# Designing a minibinder for a halobacterial output domain

The target was a halobacterial output domain-containing protein from Natrialbaceae, possibly a single domain of it.

Target sequence: MEPEPRLNATAGSSSPTSVHHDFSGSQTASLAVIETVAAVSRMDPIELPPLYDVINPDALNTLFEPHERRTDSELRIEFSYNGFDIVVREGPEVVVRLED

Starting binder: SSLREIAYELYNESKELIRSGKYDELLDFLRERIEKAKSIKEAILVIKMIAHVGLIMALLPEGKDEKYMKELEKIKAEAFKKLDRLEEKEKKQ

The predicted pose of the binder on its target:
Amino acid sequence: MEPEPRLNATAGSSSPTSVHHDFSGSQTASLAVIETVAAVSRMDPIELPPLYDVINPDALNTLFEPHERRTDSELRIEFSYNGFDIVVREGPEVVVRLED
Amino acid sequence: SSLREIAYELYNESKELIRSGKYDELLDFLRERIEKAKSIKEAILVIKMIAHVGLIMALLPEGKDEKYMKELEKIKAEAFKKLDRLEEKEKKQ
Repeated sequence: MEPEPRLNATAGSSSPTSVHHDFSGSQTASLAVIETVAAVSRMDPIELPPLYDVINPDALNTLFEPHERRTDSELRIEFSYNGFDIVVREGPEVVVRLED
Repeated sequence: SSLREIAYELYNESKELIRSGKYDELLDFLRERIEKAKSIKEAILVIKMIAHVGLIMALLPEGKDEKYMKELEKIKAEAFKKLDRLEEKEKKQ
């Protein structure tokens, strides 16, 4: 039982590693995406490519604004950004996982 | 200048000004670039950079100051007005 590096990218043994970030409160969806991707990639946010190149941040923020929710709605937005698969969904939360 | 060169300048200069904490100069740079924009495509590039800068500054202690965030919103509004004027010019041609 030796301590080992904490990398979860063991092929064929489990689901791909993903990071989940709840962004309820005053954080916008776009800000949550940037913050989570910067943390996962170990990049300064300043070094990230513009989010607008892959999705309209204002539109994303509007979709996930705190407001009355429809009970039959299941909001989920998926896109690729900076080499990761991104999911933004009800919770609200951001899920980031490495692209194949 | 090509659109690719414009995009490089916007990204690299904005990044350097943020890294140096020169937020007033960053705002002046973005304001000047939208004032000088000559085409719809150029104005859209500037608008995209304003949005990106807003996200990055919101994560920085000094950059998220309400003064800077409010000024960025004003610059974004002026950028959309510039875009409207450029679109109106193309309709009249």

All structures and binding effects below, however plausible, were computed and not measured.

## Helices 3 and 4 of the binder

Round 1 made L55→K in the binder's helix 3, where leucine had packed against target S30, I34, L51 and P57. The predicted effect was strongly negative, and the starting design remained the reference, the best so far. No reliable binding pose emerged, probably because this largely nonpolar patch could not compensate for burying a charge.

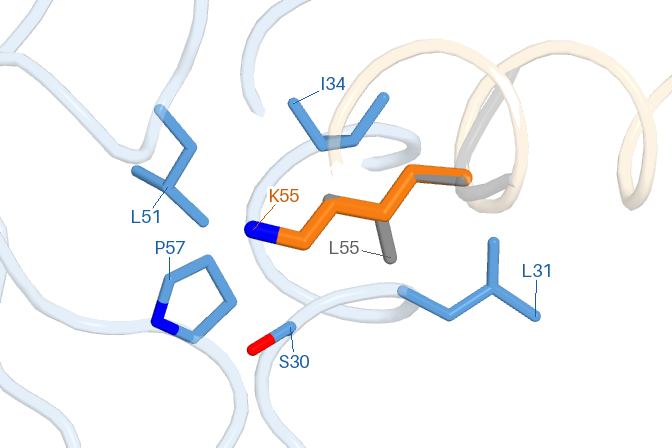
L55→K, overlaid on the earlier pose, by target S30, I34, L51 and P57, with the old side chain gray, the new one orange and target residues blue. The close-ups each come from a single predicted structure, whose polar contacts are dashed; some don't hold up in repeat predictions, and the text doesn't count them.

Round 2 introduced F80→Y in helix 4, at a residue with no consistent target contact. The modelled interaction got much stronger, and this variant became the reference. The tyrosine only grazed target D58, while binder L55 gained contact with target L31 and binder L60 with target I46. A shift in seating may have helped, but these contacts hardly explain so large a gain.

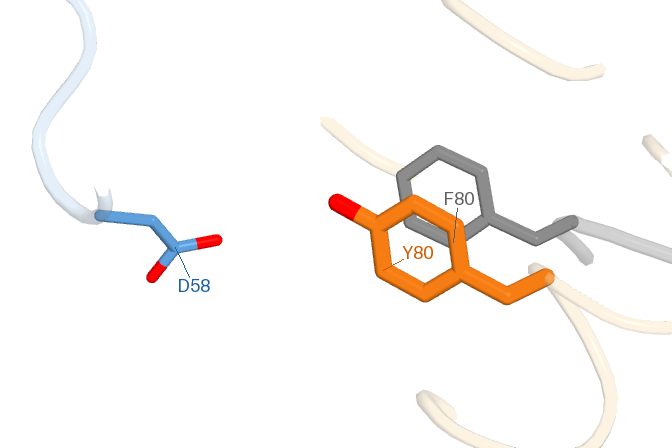
F80→Y beside target D58.

Round 3 combined H52→D + L55→W. The histidine had rested on target P50 and Y52, and the leucine on target S30, L31, I34 and L51. The calculation strongly disfavored the pair and found no dependable pose. Tryptophan may have been too bulky, or aspartate too costly to bury.

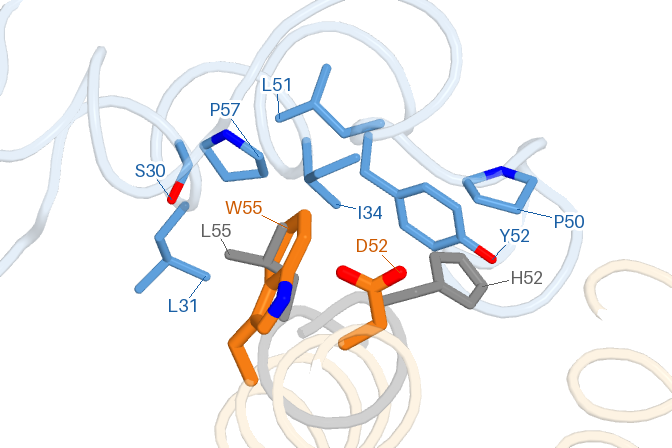
H52→D + L55→W near target L31, I34, P50, L51 and Y52.

Round 4 tested R19→Q + K48→L + L55→N + L60→A. R19 had formed a salt bridge with target E47, K48 had touched target Y52, L55 had occupied the nonpolar patch, and L60 had met target I46. The set was predicted to be highly deleterious. The pose was again uncertain, plausibly because a charge pair and nonpolar packing were removed together.

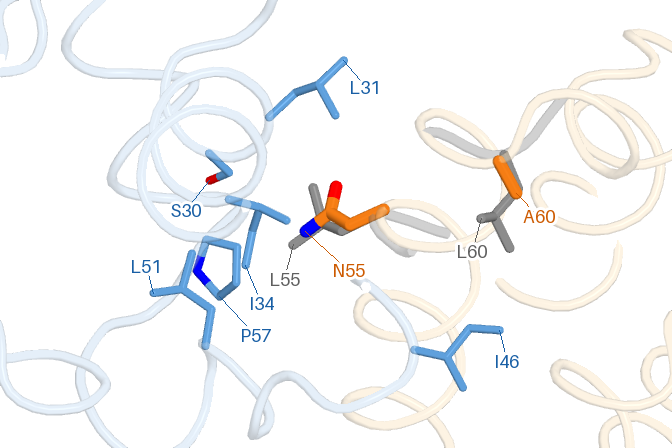
L55→N + L60→A, overlaid on the earlier pose, near target L31, I34, I46 and L51.

In round 5, K48→T + L59→V replaced the lysine on target Y52 and a leucine spanning target L31, I34, E35 and P45. The modelled interaction became much weaker. Threonine still touched Y52, but valine missed I34, and binder L60 left target I46. Both new residues were shorter and β-branched, which may have cost reach and helix stability.

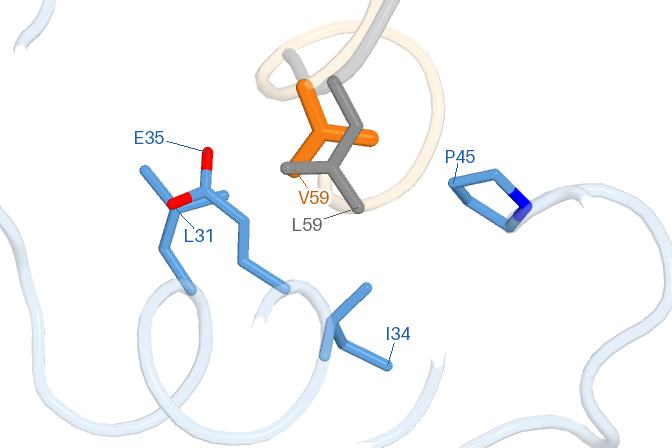
L59→V among target L31, I34, E35 and P45.

Round 6 paired I56→M + A58→V, where isoleucine had lain on target P45 and I46, and alanine on target L31. The predicted effect was negative. Both positions kept their partners, although binder L60 lost target I46. The altered shapes perhaps fitted less snugly, but the contacts said little more.

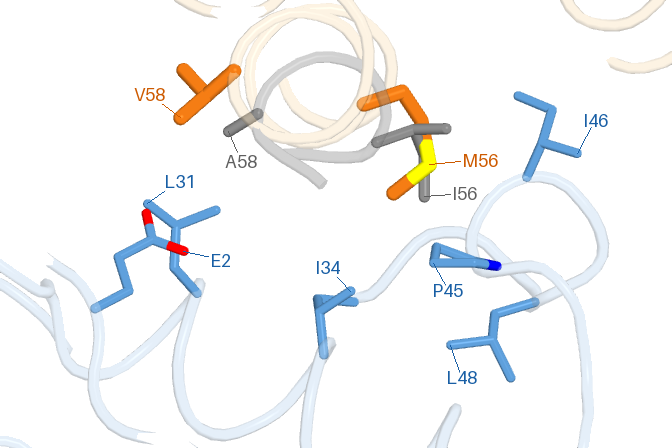
I56→M + A58→V near target L31, P45 and I46.

## Helix 1 opposite target I46 and E47

Round 7 made K15→H. The lysine had packed on target I46 while forming a salt bridge with E47. This substitution was strongly disfavored by the calculation. Histidine kept the packing but not the bridge, and I46 exchanged binder L60 for R19 as a partner. A shorter, mostly neutral side chain was probably a poor match for the glutamate.

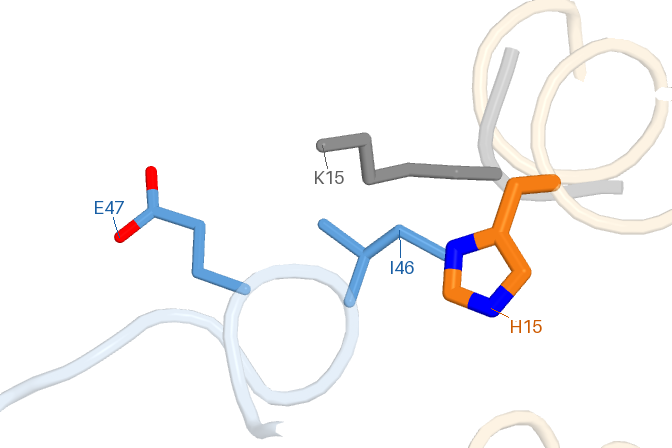
K15→H beside target I46 and E47.

## The surface around target P50 and Y52

Round 8 brought M49→W + A51→H + K81→A + K91→A. Only the methionine had made steady contact, with target Y52. The combination was predicted to be beneficial and became the reference. W49 lay on target P50, H51 reached target Y52, P57 and D58, and neither alanine engaged the target. Binder Y11 gained a hydrogen bond to target E47, while L55 and L59 lost some packing. The new rings plausibly covered more surface, though no substitution was tested alone.

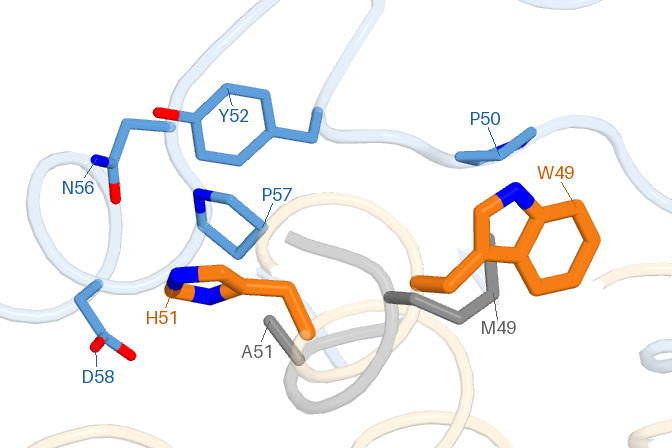
M49→W + A51→H near target P50, Y52, P57 and D58.

Round 9 tried H52→A + A58→L. H52 had touched target L48 and P50 and hydrogen-bonded to the L48 backbone, while A58 had sat against target L31. The predicted effect was sharply negative, with no trustworthy pose. Alanine's side chain could not supply the hydrogen bond, and leucine may have crowded position 58.

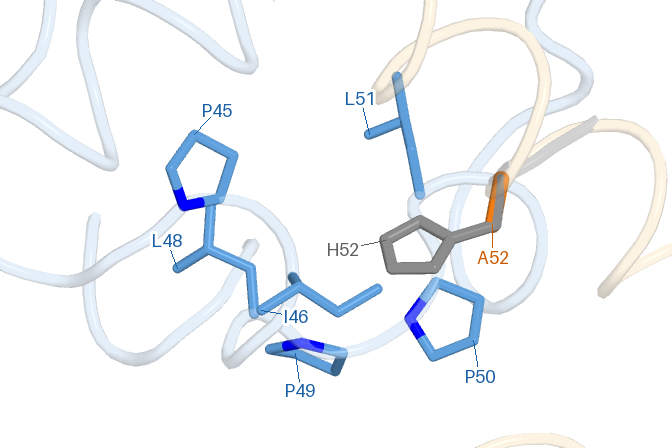
H52→A near target L48, P49, P50 and L51.

Round 10 applied K48→R + H51→A. The lysine had packed on target Y52 and paired with D53, and the histidine had contacted target Y52, P57 and D58. The modelled interaction weakened. Arginine retained Y52 without the salt bridge, alanine made no steady contact, and binder L55 lost target P57. Losing either the ring or the charge pair could have been responsible.

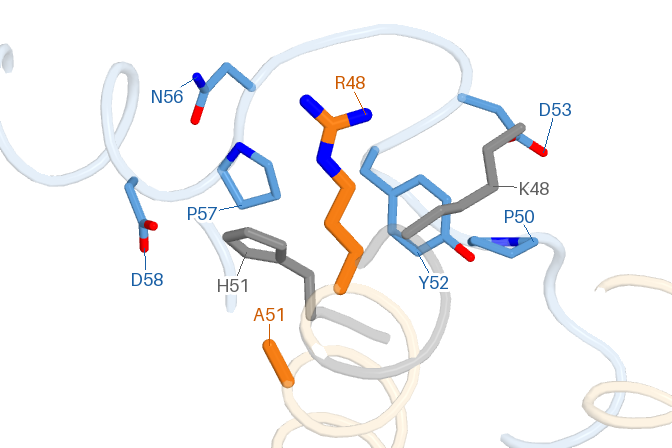
K48→R + H51→A near target Y52, D53, P57 and D58.

## Helix 2 and the charged contacts

Round 11 made E32→S in helix 2, where the glutamate had no lasting target contact. The change was predicted to be neutral and was not kept. Binder L55 regained target L31, but the serine stayed clear of the interface, which probably explained the tolerance.

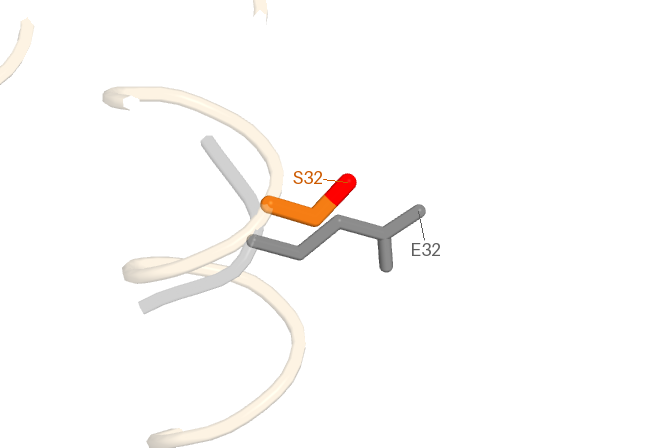
E32→S, with no target residue near enough to draw.

In round 12, K15→I + R19→M replaced both salt-bridge partners of target E47, one of which, K15, had also touched I46. The calculation disfavored this heavily. The binder adopted a different pose, with I15 on target T62 and H67 and M19 on target L75. The two positive charges had presumably helped to fix its placement.

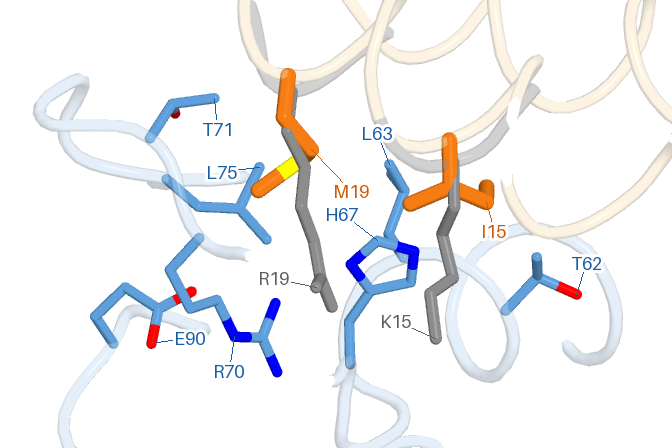
K15→I + R19→M near target T62, H67 and L75, with the old binder overlaid on the new pose.

Round 13 combined K15→R + K76→Q. K15 had engaged target I46 and E47, and K76 had formed a salt bridge with target D58. The pair was predicted to be deleterious. Arginine touched I46 but made no bridge, glutamine lost D58, and binder H51 and Y11 also shed contacts. Charge alone seemed insufficient at position 15, although the loss at 76 could have accounted for the result.

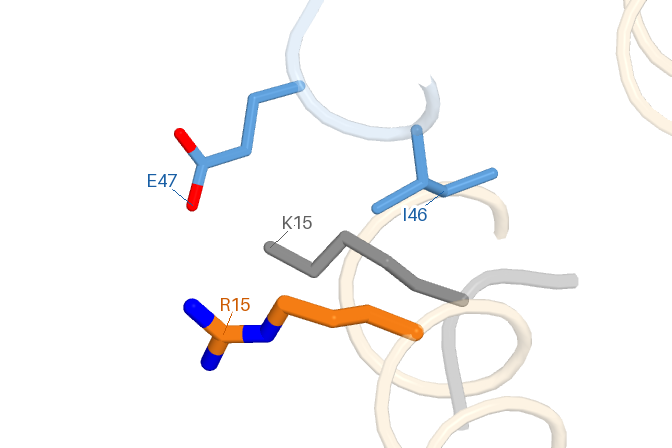
K15→R beside target I46 and E47.

## Around target E35, D58 and the loop at P50

Round 14 tested L59→E + Y80→F. The leucine had packed on target L31, E35 and P45, and the tyrosine had brushed target Y52 and N56. The predicted effect was negative. E59 lost P45 and sat close to the like-charged E35, F80 only skimmed Y52, and both salt bridges to target E47 disappeared. Repulsion was a likely contributor, alongside the reversal of round 2's substitution.

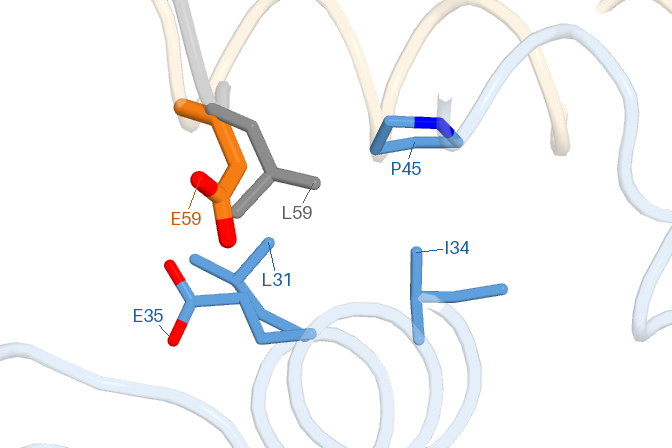
L59→E among target L31, I34, E35 and P45.

Round 15 made W49→L + K76→R, exchanging the ring on target P50 and the lysine paired with target D58. The modelled interaction got weaker. Arginine preserved the salt bridge and binder H51 gained a hydrogen bond to D58, but L49 made no steady contact. Losing the ring was a plausible cause, though the arginine could not be excluded.

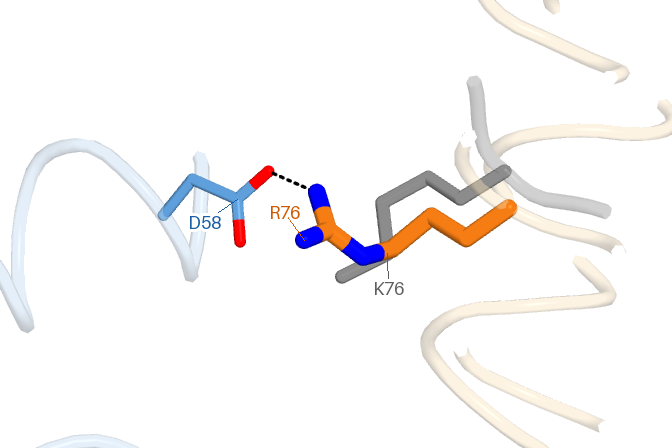
K76→R beside target D58.

Round 16 introduced I44→L + H52→Q. The isoleucine had made no steady contact, whereas the histidine had touched target L48 and P50 and bonded to the L48 backbone. The calculation favored the pair, which became the reference. L44 stayed off the target, while Q52 kept P50 and hydrogen-bonded to the backbone of target P49 and L51. Binder L55 regained target L31, though a few other contacts lapsed. An amide, able both to donate and to accept hydrogen bonds, probably suited this backbone, but L44 may also have contributed.

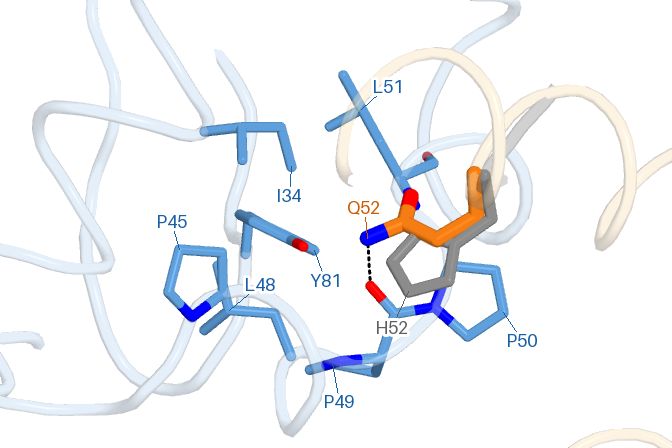
H52→Q near target L48, P49, P50 and L51.

## The resulting interface

The best design came from round 16 and carried I44→L + M49→W + A51→H + H52→Q + F80→Y + K81→A + K91→A. Its pose was confidently modelled, and its predicted binding was far better than that of the start.

Final binder: SSLREIAYELYNESKELIRSGKYDELLDFLRERIEKAKSIKEALLVIKWIHQVGLIMALLPEGKDEKYMKELEKIKAEAYAKLDRLEEKEAKQ

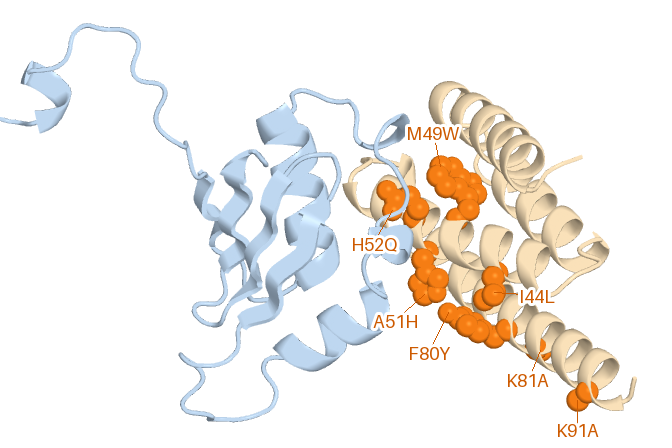
The whole final complex, with the target pale blue, the binder pale orange and side chains that differ from the start as orange spheres.

The predictions favored a nonpolar core on binder helix 3: leucines at 55 and 59 and a small alanine at 58 around target L31, with I56 joining I18 of helix 1 on target I46. Beside this core, they favored glutamine at 52 for the target backbone and rings at 49 and 51 for target P50 and Y52, although these arrived with other substitutions. Binder K48 also rested on Y52, and tyrosine was preferred to phenylalanine at 80 despite little direct contact.

Positive side chains suited the acidic rim, with binder K15 and R19 facing target E47 and K76 facing target D58. The calculations argued most directly against lysine at 55 and histidine at 15. With less certainty about the individual causes, they also disfavored polar or oversized residues at 55, enlarging 58, alanine or aspartate at 52, and a shorter or acidic residue at 59.